# Minibinder substitutions against PemK

The target is the growth inhibitor PemK from Bacillaceae.

Target sequence: MEPGHIYRLDFPYEFGQGYKNRPVLIIVVNTDYGKAVGLKITGNGDYEFREEIKNSPDSNLTKQSFVQYDRYSYFDNQALTPVGKLSEDDFKNIVHLFLQYHQL

Starting minibinder sequence: QRRRSAAEEFEEIFERVLREVNRLFQLVEAAAKQSGRDSEGDPRVQAAYDRITDVFLAAANGPFTLEEAERYLSPEGREVLRMVQ

Predicted starting complex, target first:
Amino acid sequence: MEPGHIYRLDFPYEFGQGYKNRPVLIIVVNTDYGKAVGLKITGNGDYEFREEIKNSPDSNLTKQSFVQYDRYSYFDNQALTPVGKLSEDDFKNIVHLFLQYHQL
Amino acid sequence: QRRRSAAEEFEEIFERVLREVNRLFQLVEAAAKQSGRDSEGDPRVQAAYDRITDVFLAAANGPFTLEEAERYLSPEGREVLRMVQ
Repeated sequence: MEPGHIYRLDFPYEFGQGYKNRPVLIIVVNTDYGKAVGLKITGNGDYEFREEIKNSPDSNLTKQSFVQYDRYSYFDNQALTPVGKLSEDDFKNIVHLFLQYHQL
Repeated sequence: QRRRSAAEEFEEIFERVLREVNRLFQLVEAAAKQSGRDSEGDPRVQAAYDRITDVFLAAANGPFTLEEAERYLSPEGREVLRMVQ
């Protein structure tokens, strides 16, 4: 896995138990622990804390997509083929919003 | 004394890194207020926020033990204050 890349992963539901397989943006990879941190990607921007992916031609997302930055989940670092990647500008914008939310 | 799993250790370290980054944001906000700068519009404040983001990304792919994270992040407090003041 690499930071700024998108992978299809099982992301936990916010309430209850279970997971949904969906696009996940990896923001952190720690090779010493073999772990990563990821944010959910959704097609629904009608809720708070969603930031549109605006200018990432290599994302390979087929529709208008948003990163949910108020939640994160942990993953095992794996040698997976990514779906795509964010541009540097989109990635840094998302990480900035993520950090500002979690400072609160 | 139970040993923590690698997953538990990583989760604790990641949460500590977020708290240290939060301290950097708080330092910038306090310095902006003391210097009479608008945190939303001032280019020095925005540059300091960008540096904190870059520091986080560098730390995320570098030292992640609690000791290593503290050593990496400690000098950045002076730099972000310098950028705003």

All structures here are computed, and so is every verdict on whether a change helps, harms or leaves binding alone; nothing is measured.

## Val21 to Thr and Ser74 to Arg

In the binder's first helix, Val21 rests against the target's Leu99. Binder Ser74, in the third helix, has no consistent contact with the target.

The modelled interface improves, and this variant becomes the current lead. Thr21 only grazes Leu99, and Arg74 also lacks a steady partner. Elsewhere, binder Glu15 gains a hydrogen bond to the target's Tyr74, and binder Asn22 gains one to the Leu99 backbone. These bonds may account for the gain, but neither substitution can be credited alone.

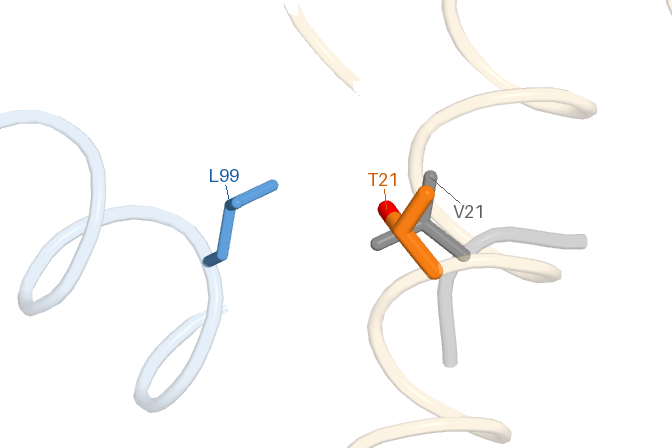
Val21 to Thr beside target Leu99, with the old side chain in gray, the new one in orange and target residues in blue. Each close-up shows one of several predicted models, with close polar atoms joined by dashes; the text follows the consensus of the predictions, so the two can differ.

## Phe14 to Trp and Thr53 to Gln

Binder Phe14, in the first helix, lies among the target's Val28, Val37, Tyr72, Tyr74 and Phe98. Thr53, in the second helix, touches target Val95.

The variant is inferior by the score and is dropped. Trp14 keeps the same neighbours and hydrogen-bonds to Tyr72, while Gln53 adds a bond to the backbone of target Lys92. However, the recently gained bonds from binder Glu15 and Asn22 disappear, suggesting that the larger side chains disturb the fit nearby.

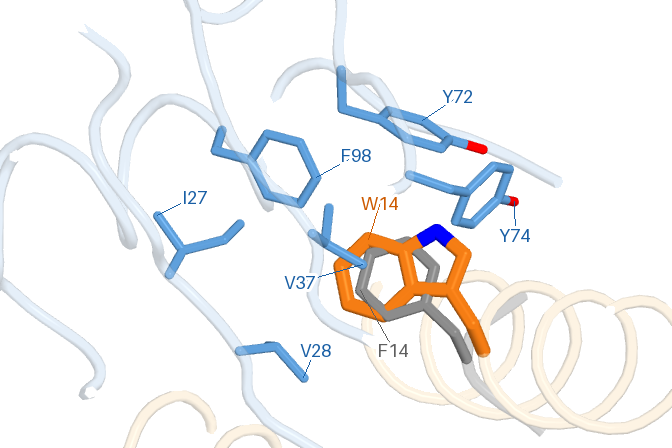
Phe14 to Trp among target Ile27, Val28, Val37, Tyr72, Tyr74 and Phe98.

## Ala60 to Lys and Asn61 to His

At the end of the binder's second helix, Ala60 sits against target Val28, and Asn61 hydrogen-bonds to the backbone of target Val29.

The modelled interface deteriorates, so the current lead stays. Both new residues merely brush Val29, giving up the Val28 contact and the backbone bond. This close approach to the target's strand may leave little room for a long lysine or a histidine ring.

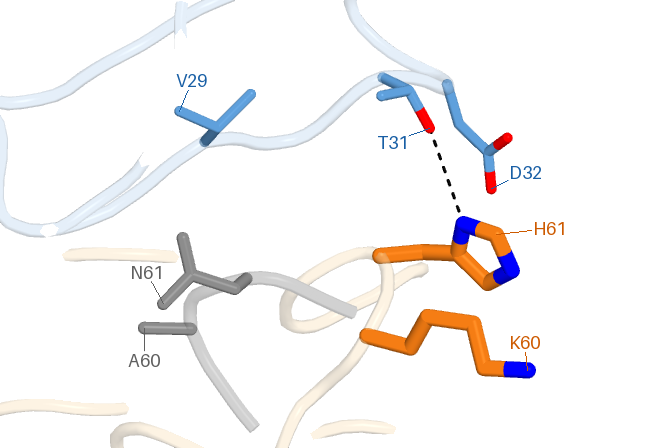
Ala60 to Lys and Asn61 to His near target Val29, Thr31 and Asp32, with the old binder overlaid on the new pose.

## Phe10 to Met and Ile52 to Tyr

Phe10, in the binder's first helix, spans the target's Val28, Asn30, Tyr33, Lys35, Val37 and Tyr74. Ile52, in the second helix, just reaches target Leu99.

By the score this pair is inferior, and it is set aside. Met10 retains only Asn30 and Lys35. Tyr52 settles against Leu99, but binder Phe25 loses touch with that residue and with target His96. A flexible methionine probably covers this broad patch less well than a flat ring, though Tyr52 may share the blame.

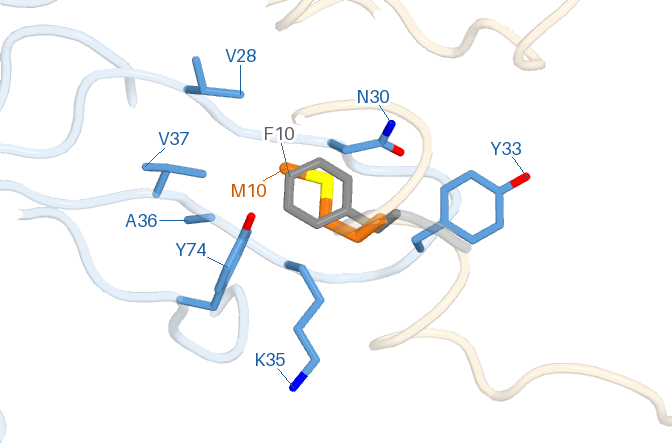
Phe10 to Met with target Val28, Asn30, Tyr33, Lys35, Ala36, Val37 and Tyr74.

## Ile13 to Tyr and Ala60 to Tyr

Ile13, in the binder's first helix, leans on target Tyr33, while Ala60 meets target Val28.

The result is a poorer modelled interface, and neither substitution is kept. Each tyrosine holds its predecessor's partner without finding another. Binder Phe10 loses Val28, and Asn22 loses its bond to the target's Leu99 backbone. As with lysine, bulk at position 60 is a plausible cause, but it is not tested alone.

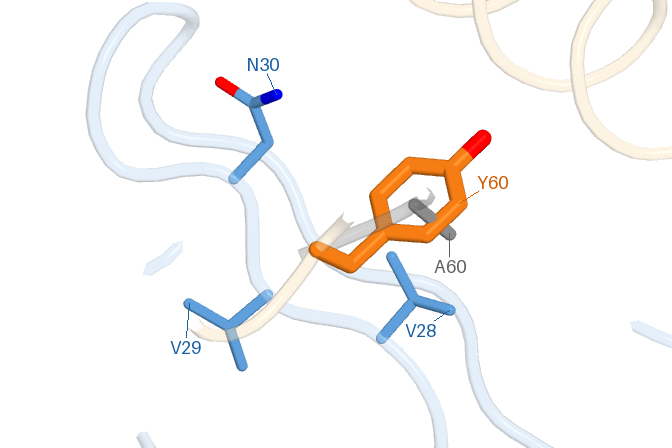
Ala60 to Tyr beside target Val28, Val29 and Asn30.

## Leu18 to Val

Leu18, midway along the binder's first helix, contacts Phe98, His102 and Leu104 near the target's C terminus.

The modelled interface improves greatly, making this variant the current lead. Val18 touches Phe98, Leu99 and Leu104. Binder Thr21 now sits firmly against Leu99, and Asn22 gains a hydrogen bond to the backbone of target Gln100. The shorter side chain is still hydrophobic and probably lets the helix settle closer, so that its neighbours fit better too.

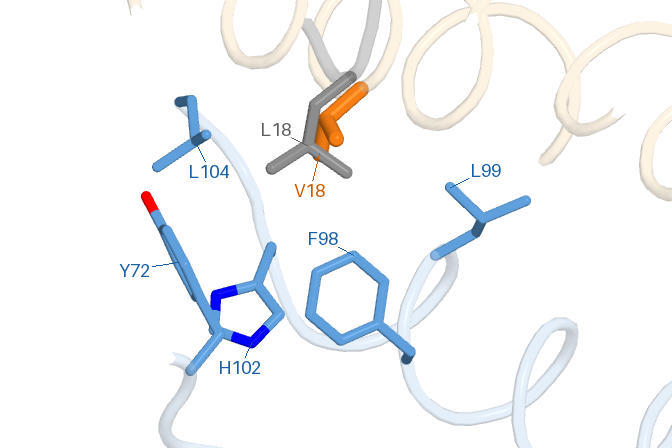
Leu18 to Val among target Tyr72, Phe98, Leu99, His102 and Leu104.

## Tyr49 to Phe and Asp50 to Asn

In the binder's second helix, Tyr49 lies against target His96, and Asp50 forms a salt bridge with target Lys92.

The score is essentially unchanged, and the current lead is retained. Phe49 keeps the His96 contact, while uncharged Asn50 has only a faint contact with Lys92. Neither the hydroxyl nor this salt bridge appears essential.

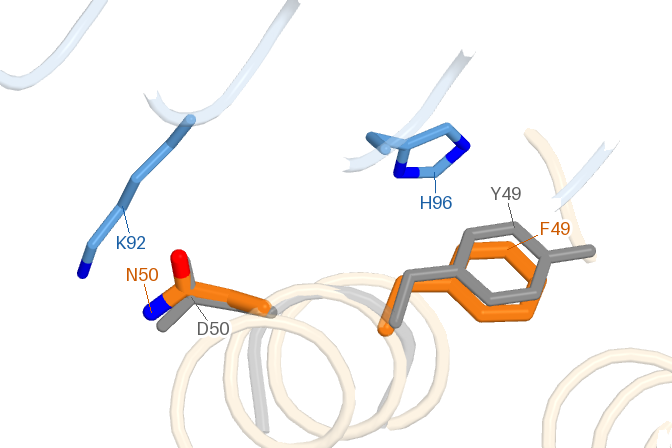
Tyr49 to Phe and Asp50 to Asn facing target Lys92 and His96.

## Ala7 to Gly and Arg19 to Leu

Both positions are in the binder's first helix, where Ala7 skims target Lys35 and Arg19 rests on target Leu104.

The modelled interface deteriorates sharply, and the pair is discarded. The new residues keep much the same contacts, but binder Thr21 loses target Leu99 and Asn22 loses a bond to the target's His102 backbone. Glycine tends to destabilise helices, which could loosen this one, although a cost from Leu19 cannot be excluded.

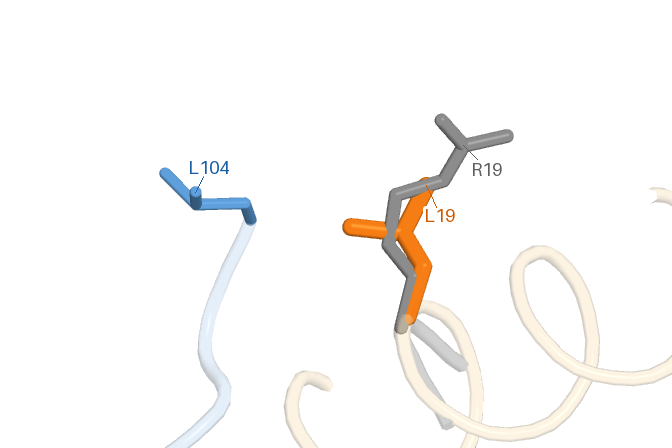
Arg19 to Leu next to target Leu104.

## Glu15 to Arg

Glu15, in the binder's first helix, hydrogen-bonds to target Tyr74 and touches target Leu104.

The variant is about level by the score and is not adopted. Arg15 keeps the Leu104 contact but not the hydrogen bond. Tolerance of a charge reversal suggests that neither the charge nor that bond matters much here.

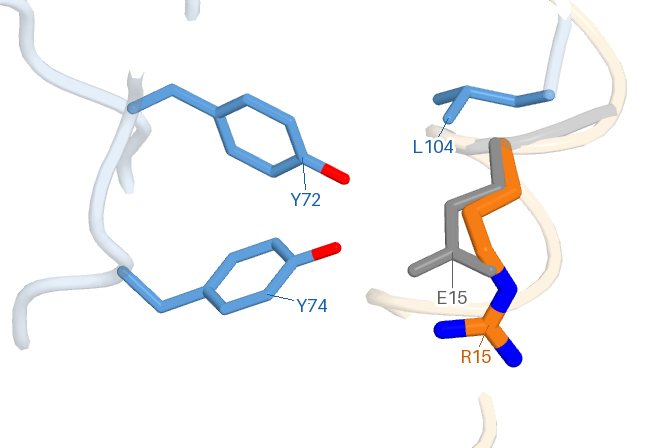
Glu15 to Arg near target Tyr72, Tyr74 and Leu104.

## Asp50 to Ser

Serine replaces the binder's Asp50, a salt-bridge partner of target Lys92.

The modelled interface holds steady, leaving the current lead in place. Ser50 hydrogen-bonds to Lys92, while binder Asn22 loses its bond to the target's His102 backbone. A neutral polar group seems sufficient, perhaps because binder Asp54 also pairs with this lysine.

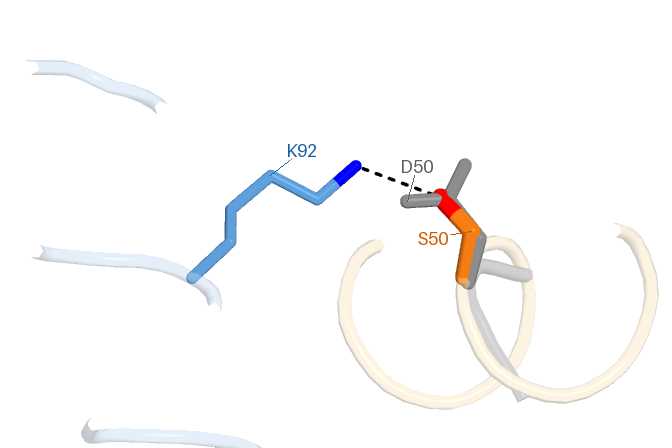
Asp50 to Ser opposite target Lys92.

## Asn61 to Trp

Tryptophan takes the place of binder Asn61, which hydrogen-bonds to the backbone of target Val29.

This variant is far inferior by the score and is rejected. Trp61 loses the bond and only grazes Val29 and Asn30. Farther away, binder Val18 loses target Phe98, and Glu15 and Asn22 lose their bonds to target Tyr74 and the Gln100 backbone. The bulky ring probably fits poorly against the strand and shifts the whole binder.

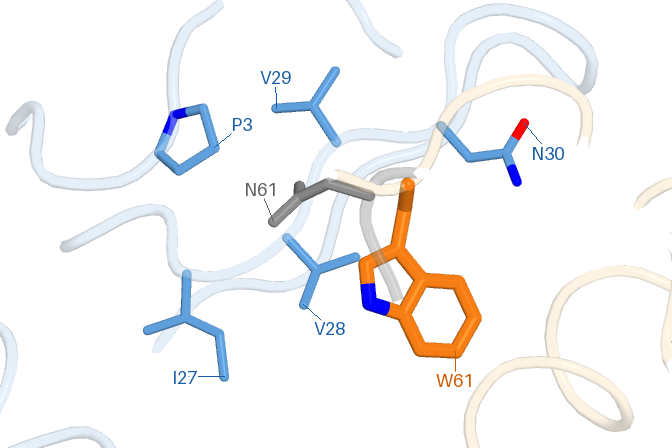
Asn61 to Trp beside target Pro3, Ile27, Val28, Val29 and Asn30.

## Glu9 to Asp and Pro63 to Ile

Glu9, in the binder's first helix, lies along target Tyr33 and hydrogen-bonds to it. Pro63, in the loop after the second helix, lightly contacts target Asp32.

A large deterioration of the modelled interface follows, so the current lead stands. The shorter Asp9 scarcely reaches Tyr33, and Ile63 has no stable partner. Binder Asn22 and Phe25 also lose contacts with target Gln100. Removing proline may alter the loop, and aspartate suits helices less than glutamate does, but the two effects cannot be separated.

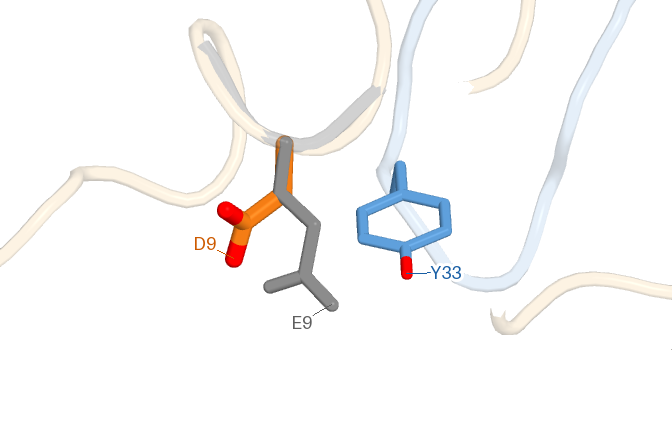
Glu9 to Asp beside target Tyr33.

## Gln26 to Leu and Asp54 to Glu

Gln26, in the binder's first helix, is in marginal contact with target Gln103. Asp54, in the second, forms a salt bridge with target Lys92.

The score hardly moves, and the pair is not carried forward. Leu26 makes no lasting contact. Glu54 preserves the salt bridge, although binder Asp50 loses its own. The flexible lysine seems able to pair with an acid of either length.

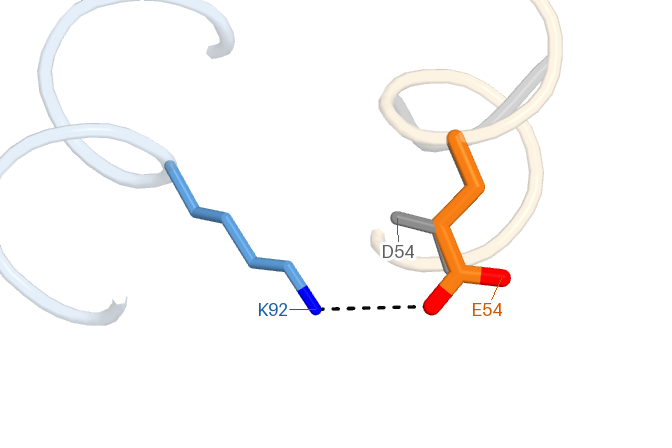
Asp54 to Glu with target Lys92.

## Asp50 to Glu

This substitution lengthens the binder's Asp50, which pairs with target Lys92, while keeping its charge.

The modelled interface is comparable, and the current lead remains. Glu50 makes only slight contact with Lys92. Together with the asparagine and serine variants, this suggests that the salt bridge from position 50 contributes little to predicted binding.

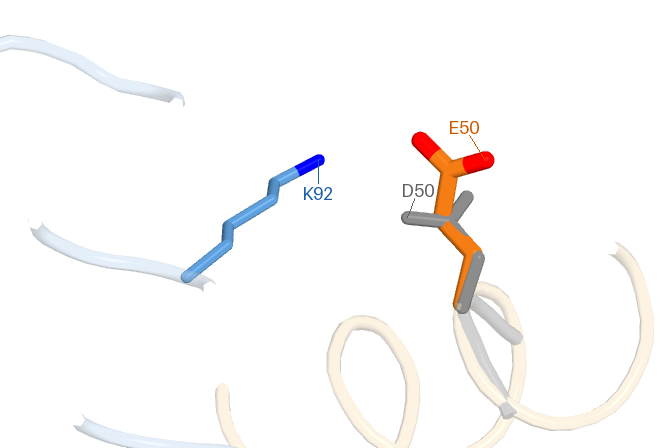
Asp50 to Glu near target Lys92.

## Gln26 to Arg and Asn61 to Arg

Arginines replace binder Gln26, at the fringe of target Gln103, and binder Asn61, which bonds to the target's Val29 backbone.

The variant proves inferior by the score and is dropped. Arg26 stays peripheral, while Arg61 gives up the backbone bond and lies against target Pro3. Binder Asn22 also loses target His102. Position 61 is the likelier cause, since the histidine and tryptophan variants lose the same bond and also fare worse.

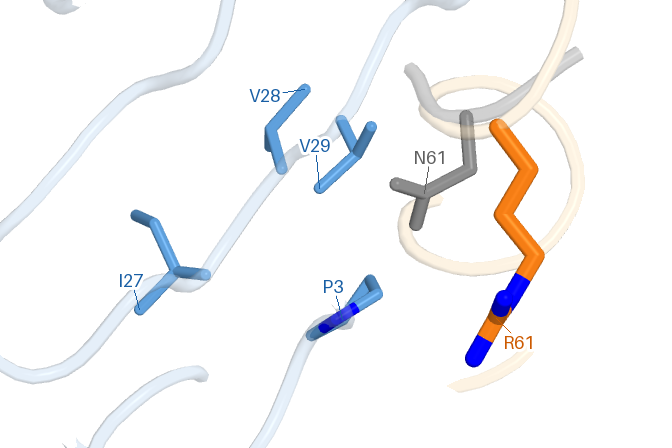
Asn61 to Arg with target Pro3, Ile27, Val28 and Val29.

## Phe25 to Leu and Asn61 to Glu

Phe25, in the binder's first helix, covers target His96, Leu99 and Gln100. Binder Asn61 supplies the hydrogen bond to the target's Val29 backbone.

The modelled interface improves, and this variant takes over as the current lead. Leu25 keeps Leu99 and Gln100 but lets go of His96. Glu61 preserves the backbone bond and also nestles against Val28 and Val29. The backbones of binder Ala60 and Phe64 gain hydrogen bonds to target Asn30 and Tyr33, respectively, and Pro63 closes on target Asp32. A snugger loop may outweigh losses such as the bond from binder Glu15, but neither substitution is isolated.

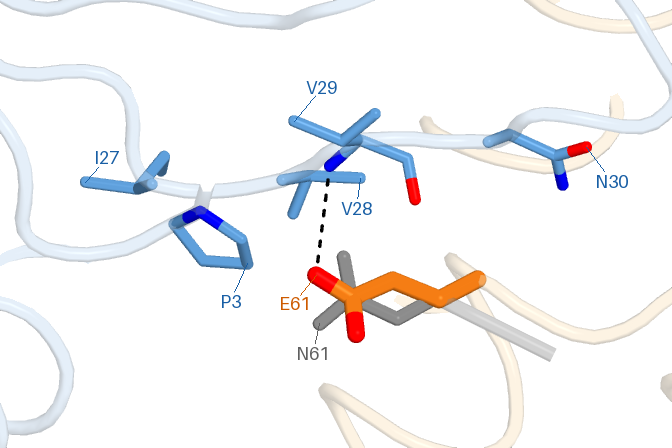
Asn61 to Glu against target Pro3, Ile27, Val28, Val29 and Asn30.

## Glu9 to Ala and Phe14 to Leu

Binder Glu9 touches and hydrogen-bonds to target Tyr33. Binder Phe14 contacts the target's Val37, Tyr72, Tyr74 and Phe98.

By the score there is no real difference, and the current lead is kept. Ala9 still touches Tyr33, and Leu14 loses only Phe98. The hydrogen bond from position 9 thus seems dispensable, so its loss alone is unlikely to explain the aspartate variant. Position 14 appears to accept a smaller hydrophobic residue.

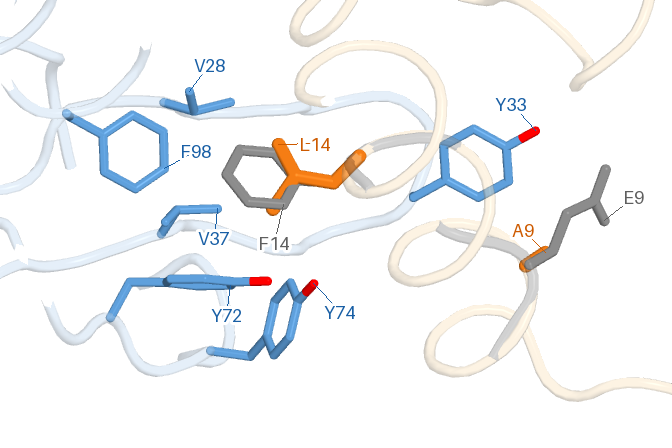
Phe14 to Leu and Glu9 to Ala with target Val28, Tyr33, Val37, Tyr72, Tyr74 and Phe98.

## Thr53 to Val and Glu61 to Asn

Binder Thr53 meets target Val95. Binder Glu61 lies against target Val28 and Val29 and bonds to the latter's backbone.

The modelled interface is about as good as before, and the variant is not adopted. Val53 extends its contacts to target Lys92 and His96. Asn61 keeps the backbone bond, but binder Ala60 loses its bond to target Asn30 and Pro63 loses target Asp32. Gains at one site may offset losses at the other, or both substitutions may be nearly neutral.

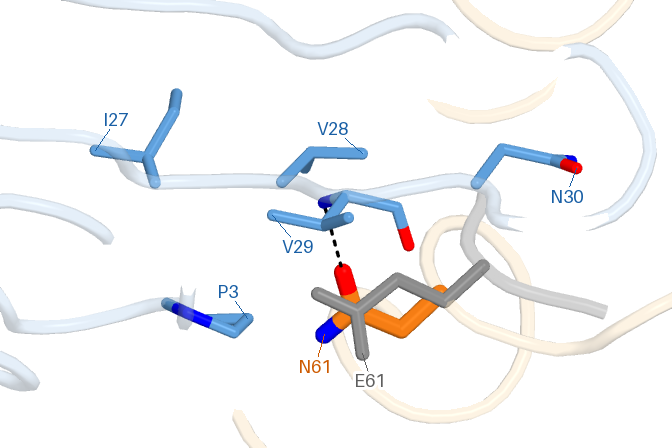
Glu61 to Asn beside target Pro3, Ile27, Val28, Val29 and Asn30.

## The resulting design

The best design overall carries Leu18 to Val, Val21 to Thr, Phe25 to Leu, Asn61 to Glu and Ser74 to Arg. It is far superior to the start by the score, and its interface is predicted with confidence.

Final sequence: QRRRSAAEEFEEIFERVVRETNRLLQLVEAAAKQSGRDSEGDPRVQAAYDRITDVFLAAAEGPFTLEEAERYLRPEGREVLRMVQ

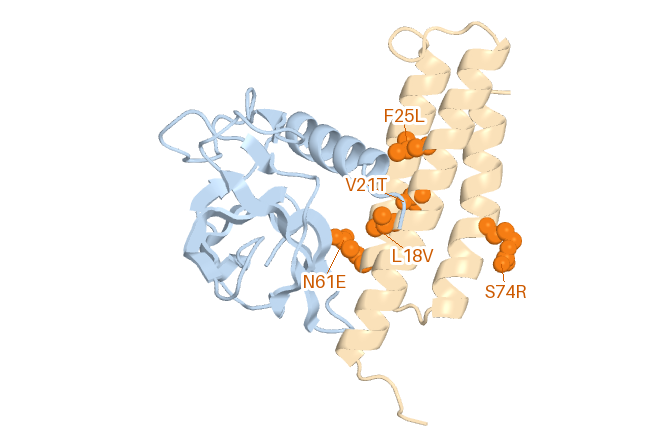
The whole final complex, with the target in pale blue, the binder in pale orange and side chains that differ from the start as orange spheres.

## What the target asks of a binder

The predictions favor a close hydrophobic fit along the binder's first helix. Phe10 suits the broad patch from target Asn30 to Val37, and Phe or Leu at 14 suits Val37, Tyr72 and Tyr74. Against the target's Phe98 and Leu99, a compact valine at 18 gives the clearest single gain. Thr21 and Leu25 flank Asn22, whose polar side chain bonds to the backbone of target Leu99, Gln100 and His102.

On the second helix, binder Phe56 and Leu57 cover target Val28, Phe91, Val95 and Leu99, though neither is varied. The predictions favor a small residue at 60 and Glu or Asn at 61, able to bond to the target's Val29 backbone. An acid at 54 pairs with target Lys92, while positions 15 and 50 tolerate changes of charge.

The clearest thing to avoid is tryptophan at 61. On the weaker evidence of paired substitutions, the predictions also disfavor His or Arg at 61, bulk at 60, Met at 10, Trp at 14, Gly at 7, Asp at 9 and loss of Pro63.